The starting design is an antibody Fv set against a thioesterase superfamily protein from Prevotellaceae.

Target sequence: MTDHELKIEYHHSMPIQLRWMDADAFGHVNNTMYFQYYDTAKMDYFRKVCHEITDKYAIVTVHLDANFMHQVYTKDDEVIVRSAITHIGHTSFTFRQELVGKDGEVKCIGETIMVLFDTDKEKTVAFTPEWRVMIERFEGRKL

Starting Fv: VH: EVQLVESGGVLVKPGGSLKLSCAASGFTFSSYFMSWVRQTPEKRLEWVATIWLNGDRTYYTDDVKGRFTVSRDNARNNLFLQMSHLRSEDTGIYYCSRQNPEGALDFWGRGTTLTVSS VL: DIQMTQSPTSLSVSVGETVTITCRISENIDGMLAWYQQKEGKSPQLLVYAASNLADGVPSRFSGSGSGTQYSLKINSLQSEDFGNYYCQHYDLVSGTFGGGTKVEIK

Modelled complex:
Amino acid sequence: MTDHELKIEYHHSMPIQLRWMDADAFGHVNNTMYFQYYDTAKMDYFRKVCHEITDKYAIVTVHLDANFMHQVYTKDDEVIVRSAITHIGHTSFTFRQELVGKDGEVKCIGETIMVLFDTDKEKTVAFTPEWRVMIERFEGRKL
Amino acid sequence: EVQLVESGGVLVKPGGSLKLSCAASGFTFSSYFMSWVRQTPEKRLEWVATIWLNGDRTYYTDDVKGRFTVSRDNARNNLFLQMSHLRSEDTGIYYCSRQNPEGALDFWGRGTTLTVSS
Amino acid sequence: DIQMTQSPTSLSVSVGETVTITCRISENIDGMLAWYQQKEGKSPQLLVYAASNLADGVPSRFSGSGSGTQYSLKINSLQSEDFGNYYCQHYDLVSGTFGGGTKVEIK
């Protein structure tokens, strides 16, 4: 687990278009949709930082946590997801993600631990030194 | 405190069926991959099955494919192993276990004993 | 299929001795290897994962090493509570294969 007391500097963000179908009966974006927004942002992260990883392998969630701080309404039209990788293990890596409203307020903080997985061979994949370096350069620190 | 408590192990005749249960507490059950491991009377450990977070993927050792089904109820913090067409070779202590993020088994239950004998 | 050969099958040792247990695997497993301790009448407990990472709460006299197809567990200055069976395991998210075990008993 990453140290969630660390201050995270985010170098990646992605706008997410909200749709009326994302809301529950009360006009609130359903909590399950937040994880979908986070997953969309994870794919965008790798596309920009190291596309070779997601071209070859799946990223499988092996642990997840979220802190739901404020409601999101579909009438807001758009939110921003900020994403950072905060730890790289032997086969695992940790994303820390924030969902930020138009008002600049953090609405939800998510932390997920992911593993690289070869779906064709059905095997866990270890990070190469090259991929680790690419992510560390993007994050601006050792992981 | 993490706890895993297995139950349901009994004496069963060959060809019989049985469902094992594992009650989990002290951690967020739905956030972890879970596995079944059995220990033979000769003290060998054998991985049996693994189930992913939502039960969307399940994997089995070849020996039990088509006979065993692993499932989970995340609302009630339970892991299950449904067994059919039991053989004497299935005799052993069955452990419920939790995976850490790398895939190693960081917590094990107390085990429940299954005996398959005529 | 992955073949795992754990050696020795048993050890008879005195408190204070250093113990090394070896696990050989039929193919490169890229460090996806764990070590477990099982005391008599108890369930197994994780000691080491990812070849060399000590699990939480495990005394520093235990260490894991190795790469590729050969891995070792070392117990420096064995204590009386270290008696029991030790197992290596190759793991991933979909499977696991255990070595045959090593019994460590007091001389």

Heavy- and light-chain residues carry the prefixes H: and L:, target residues carry none, and numbering runs sequentially along each chain. All structures and binding effects described here come from computation, not experiment.

The Fv sits mainly on the target's strands. CDR-H1 and CDR-H2 cover the stretch from V60 to L64, while CDR-L3 lies against V60, V62, V115 and F117. In CDR-H3, H:P101 rests on I113, and H:E102 hydrogen-bonds to H90, T91 and S92, beside CDR-L1. Each round mutates the best design so far, called the template, and is compared with it.

## Round 1: H:S31->F/L:D30->Q

H:S31, in CDR-H1, hydrogen-bonds to H63 and the L64 backbone, while the backbone of L:D30, in CDR-L1, bonds to H90. The double mutant is predicted to bind more weakly. L:Q30 keeps its bond, but H:F31 trades the serine's bonds for packing on L64, possibly a poor exchange, although the two mutations cannot be separated.

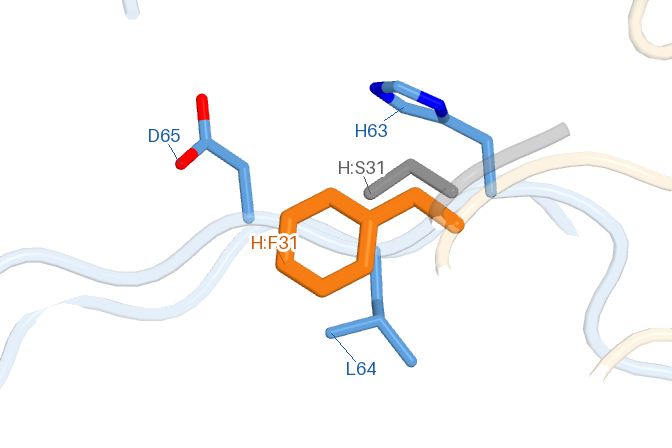
H:S31->F beside H63, L64 and D65, with the old side chain in gray, the new one in orange and target residues in blue. Here and below, any dashes link polar atoms that lie close in one sampled model; the description keeps to bonds found in a majority of the models.

## Round 2: H:S31->Y

Tyrosine alone now replaces the serine bonded to H63 and L64. The mutation is predicted to be damaging. The ring lies on L64 and D65, but those bonds vanish and, as in round 1, H:L53 leaves V62. A bulky residue seems to fit poorly in these surroundings.

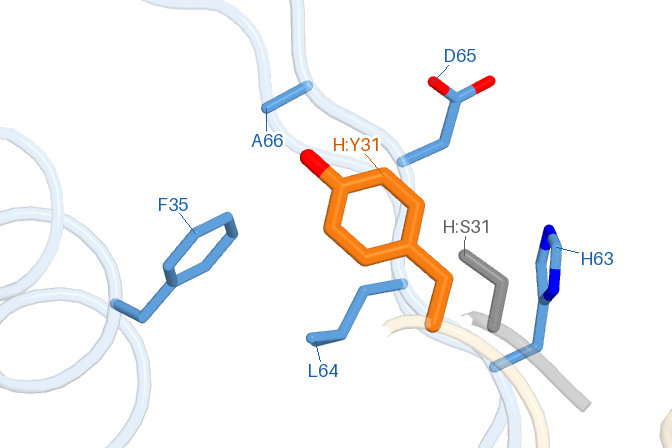
H:S31->Y with F35 and the strand from H63 to A66.

## Round 3: H:P101->S/L:M32->F

H:P101 rests on I113, and L:M32, in CDR-L1, lies against T91, T124 and V125. Much weaker binding is predicted. The complex cannot be modelled reliably, so contacts offer no explanation. Serine may loosen CDR-H3, or a rigid ring may not fit where methionine can bend.

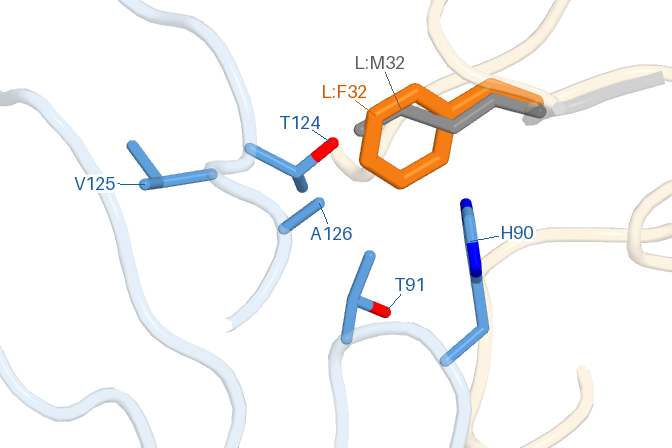
L:M32->F near H90, T91, T124 and V125.

## Round 4: H:S31->Y/L:L93->K

The tyrosine of round 2 is paired with lysine at L:L93, which covers V60, V62, V115 and F117 and bonds to T124 through its backbone. The pair is predicted to be severely damaging. H:Y31 meets H63 and L64, while L:K93 reaches V62, V115 and T124 but misses V60 and F117. Tyrosine alone does less harm, which suggests a cost for placing charge on this nonpolar patch.

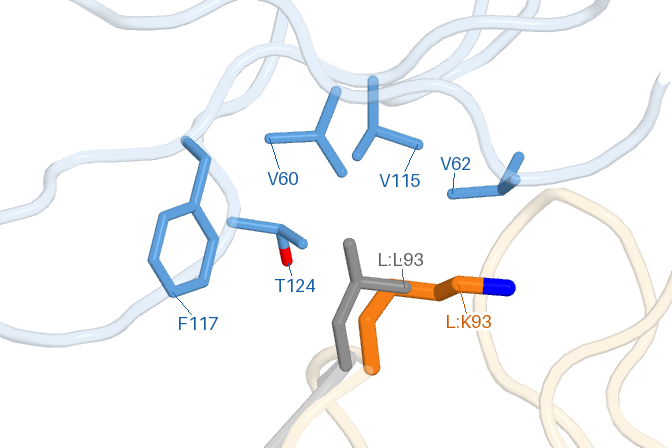
L:L93->K among V60, V62, V115, F117 and T124.

## Round 5: H:S31->Y/H:F33->L

Tyrosine again replaces the hydrogen-bonding serine, while H:F33, the CDR-H1 ring on V62, becomes leucine. This design is predicted to bind more tightly and becomes the template.

H:L33 stays on V62. H:Y31 packs against F35, L64 and D65, and its backbone bonds to H63 and the L64 backbone. H:L53 gains L64, although H:E102 loses its bonds to H90 and T91. Leucine is the only difference from round 2, so the smaller residue probably lets the tyrosine-bearing loop settle against the strand. Its effect without tyrosine is untested.

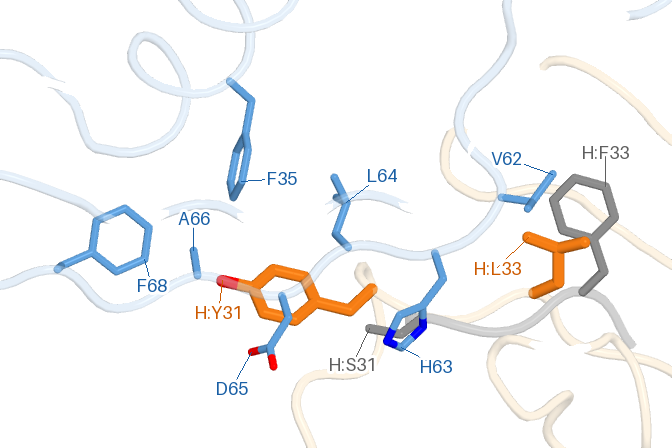
H:S31->Y/H:F33->L against F35 and the strand from V62 to A66.

## Round 6: L:D30->G/L:D92->G

L:D30 now packs against H90 and hydrogen-bonds to it, whereas L:D92, in CDR-L3, only grazes T124. The glycines are predicted to be highly damaging. No dependable binding mode emerges, leaving the cause open. Removing the partner of H90 and making both loops more flexible could each contribute.

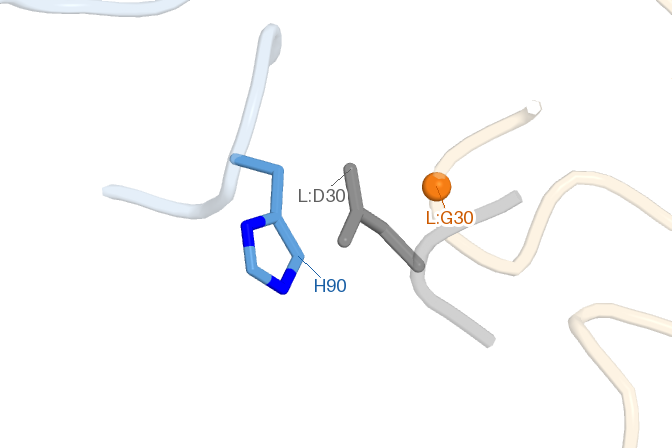
L:D30->G next to H90.

## Round 7: H:L33->F/H:W52->D

H:L33, on V62, reverts to phenylalanine, and aspartate replaces H:W52, the CDR-H2 residue covering V60, V62 and F117. The variant is predicted to bind far more weakly. H:F33 touches T61 and V62, but H:D52 finds no lasting partner and H:L53 loses V62 and L64. A carboxylate is poorly suited to this hydrophobic surface, and the reversion also restores the unfavorable pairing of round 2.

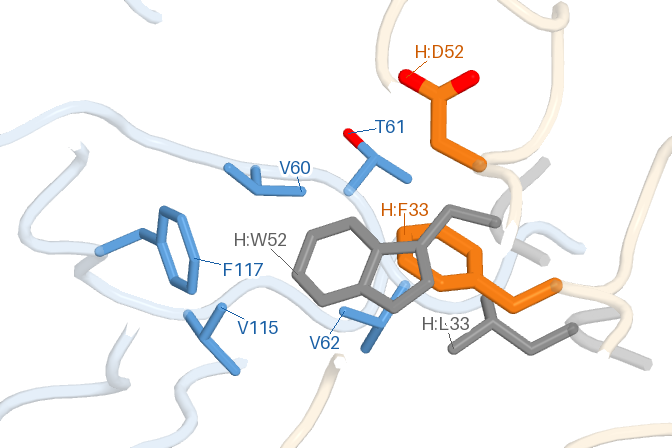
H:L33->F/H:W52->D facing V60, T61, V62 and F117.

## Round 8: H:Y31->V/H:Y32->F

H:Y31 spans F35, L64 and D65, and its neighbor H:Y32 leans on H63. Changing both is predicted to weaken binding sharply. The modelled placement is too uncertain to interpret. Valine's short reach is a plausible cause, but the lost hydroxyl of H:Y32 may also matter.

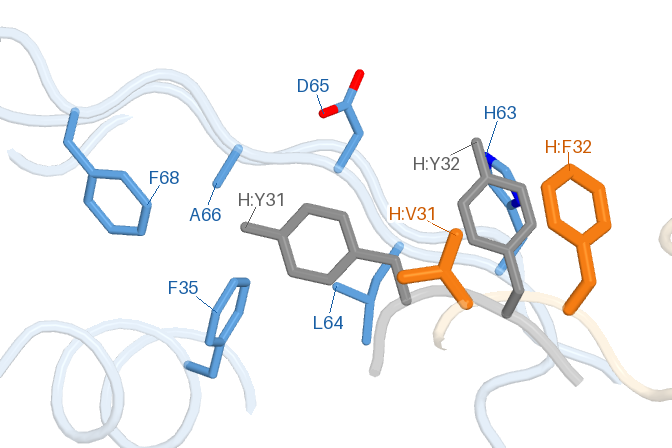
H:Y31->V/H:Y32->F near F35, H63, L64 and D65.

## Round 9: H:Y59->L

In the template, H:Y59 of CDR-H2 only brushes F117 and E122. Leucine is predicted to be tolerated, with essentially no change, and is not carried forward. It packs on both residues, and H:K65 forms a salt bridge with E122, while L:L93 loses V62. These shifts may cancel out.

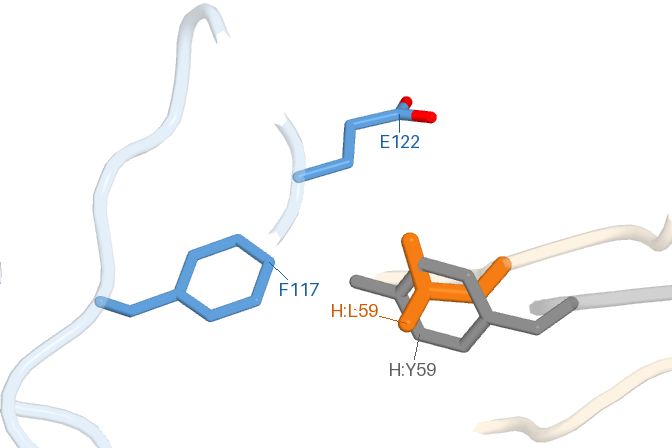
H:Y59->L beside F117 and E122.

## Round 10: H:L53->F/L:D30->S

H:L53, in CDR-H2, nestles against T61, V62 and L64, and L:D30 engages H90. The predicted effect is a large loss of binding. H:F53 misses V62, H:Y31 loses its backbone bond to L64, and L:S30 holds H90 only through its backbone. The ring may disturb the fit along the strand, though the serine could share the blame.

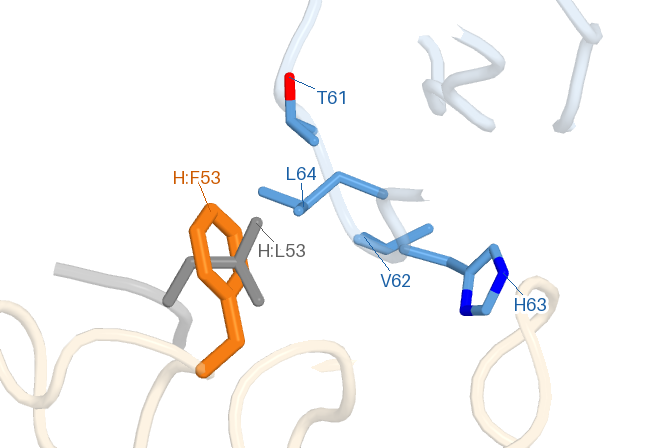
H:L53->F over the strand from T61 to L64.

## Round 11: H:L53->M/L:D30->S

Methionine is tried in place of the leucine on T61, V62 and L64, again with serine replacing the partner of H90. This pair is also predicted to be strongly damaging. H:M53 touches T61, H63 and L64 but not V62, and L:S30 scarcely reaches H90. Hydrophobicity alone may be insufficient at H:53, but the shared serine confounds both rounds.

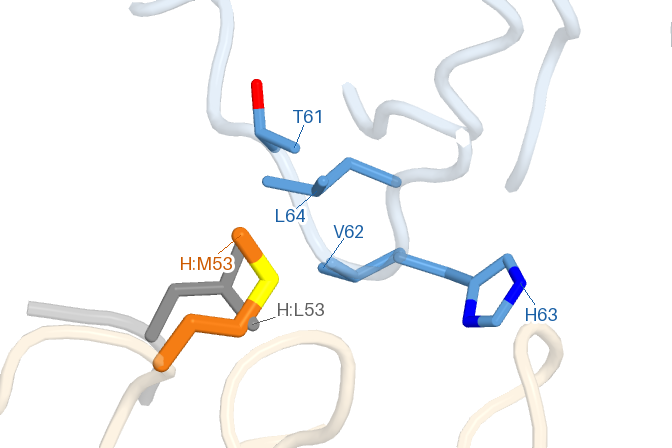
H:L53->M with T61, V62, H63 and L64.

## Round 12: H:L53->Q

Glutamine replaces the same leucine on T61, V62 and L64, with no other mutation. The design is predicted to bind much more weakly. No trustworthy structure results, but the effect belongs to this position alone. Together, the three substitutions suggest a preference for leucine's branched, nonpolar shape.

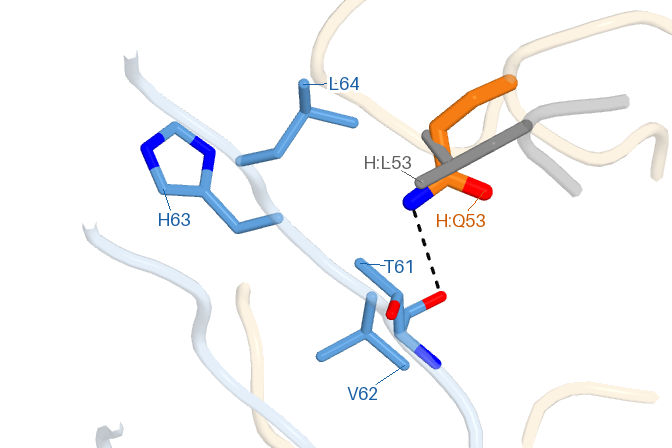
H:L53->Q alongside residues T61 to L64.

## Round 13: H:Y31->N

Asparagine takes the place of the ring lying on F35, L64 and D65. The mutation is predicted to be very damaging. H:N31 hydrogen-bonds much as the original serine does and touches L64, but it loses F35 and D65, and H:L53 loses L64. With H:L33 present, those bonds apparently cannot replace the ring's packing.

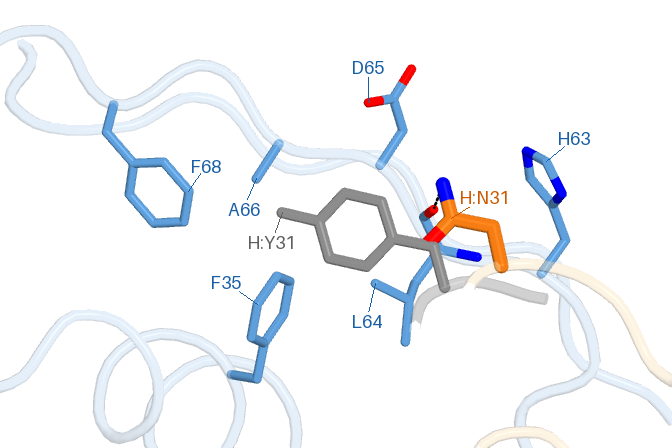
H:Y31->N near F35, H63, L64 and D65.

## Round 14: H:P101->I/L:D30->E

In the template, H:P101 lies against H63, and L:D30 bonds to H90. Weaker binding is predicted for the double mutant. H:I101 adds contact with I113, while L:E30 touches H90 without bonding to it. The lost bond or the loss of proline's rigidity may outweigh the extra packing.

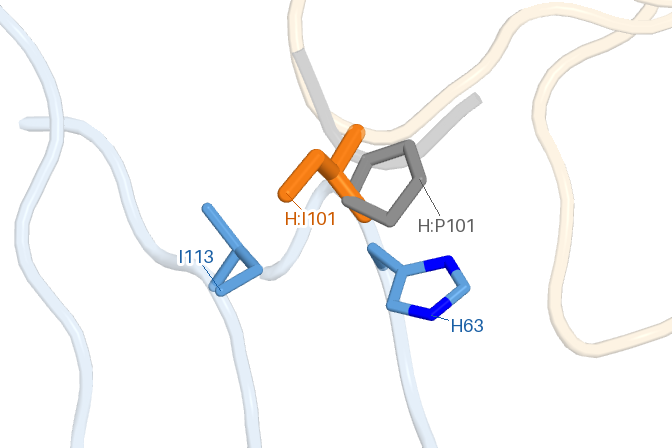
H:P101->I with H63 and I113.

## Round 15: H:W52->F

A smaller aromatic replaces the tryptophan that covers V60, V62 and F117. The mutation is predicted to be advantageous and joins the template. H:F52 packs only on V60, so the contacts do not explain the gain. Unlike aspartate, phenylalanine preserves a nonpolar ring, and it may fit with less crowding than tryptophan.

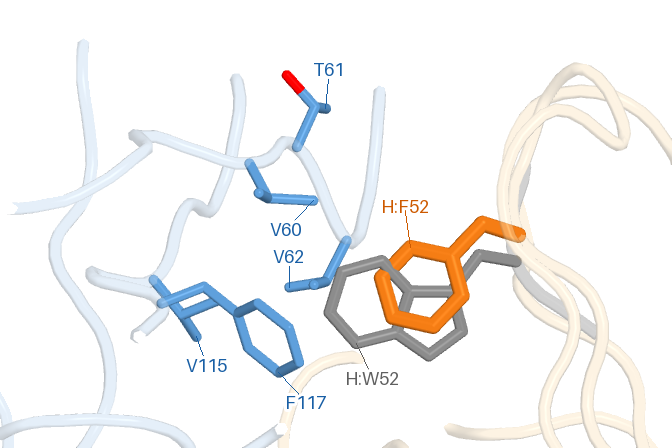
H:W52->F facing V60, V62 and F117.

## Round 16: L:L93->W

L:L93, in CDR-L3, now rests on V62 and V115. With tryptophan here, the Fv is predicted to bind more tightly, and this becomes the template. L:W93 keeps both valines and extends to S92, while H:F52 regains V62. The broad, uncharged ring probably fills this largely nonpolar patch better than leucine, without the charge that lysine brings.

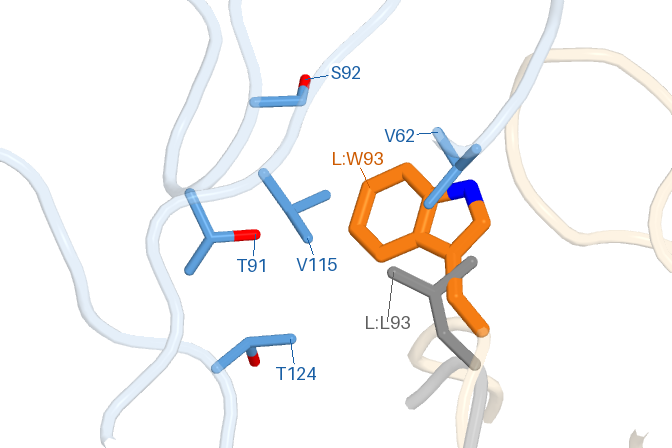
L:L93->W among V62, T91, S92 and V115.

## Round 17: H:Y31->K

Lysine replaces the tyrosine packed on F35, L64 and the acidic D65. The change is predicted to be damaging, and tyrosine stays. H:K31 forms a salt bridge with D65 and keeps the backbone bond to H63, but gives up F35 and L64. The charge pair evidently fails to repay the lost packing and backbone bond with L64.

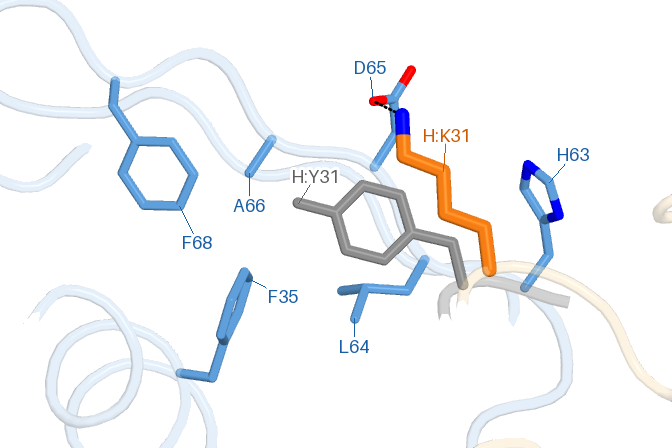
H:Y31->K with F35, H63, L64 and D65.

## What the target asks of a binder

The best design is that of round 16, carrying H:S31->Y/H:F33->L/H:W52->F/L:L93->W. It is predicted to bind far more tightly than the starting Fv, and its interface is modelled with confidence.

Final Fv: VH: EVQLVESGGVLVKPGGSLKLSCAASGFTFSYYLMSWVRQTPEKRLEWVATIFLNGDRTYYTDDVKGRFTVSRDNARNNLFLQMSHLRSEDTGIYYCSRQNPEGALDFWGRGTTLTVSS VL: DIQMTQSPTSLSVSVGETVTITCRISENIDGMLAWYQQKEGKSPQLLVYAASNLADGVPSRFSGSGSGTQYSLKINSLQSEDFGNYYCQHYDWVSGTFGGGTKVEIK

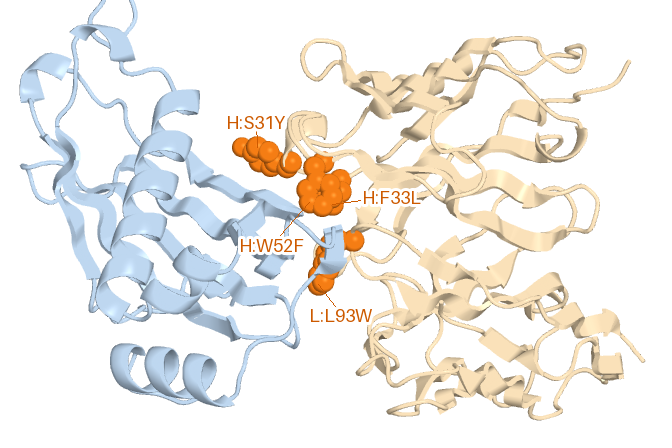
The whole final complex, with the target in pale blue, the binder in pale orange and the side chains that differ from the start as orange spheres.

The predictions favor well-fitted nonpolar side chains around V60, V62 and V115: leucine at H:33, phenylalanine at H:52 and tryptophan at L:93. Size matters in both directions, since the heavy-chain positions favor smaller residues than they start with and L:93 a larger one. Along T61 to D65, the predictions favor leucine at H:53 and a tyrosine at H:31 that reaches F35 while its backbone bonds to the strand. That tyrosine is favored only in the company of H:L33.

Aspartate at L:30, facing H90, and proline at H:101, against H63 and I113, appear worth keeping, although neither is mutated in isolation. H:59 accepts tyrosine or leucine. The predictions argue against charge on the valine-rich patch, a polar residue at H:53, and trading the ring at H:31 for a hydrogen bond or salt bridge.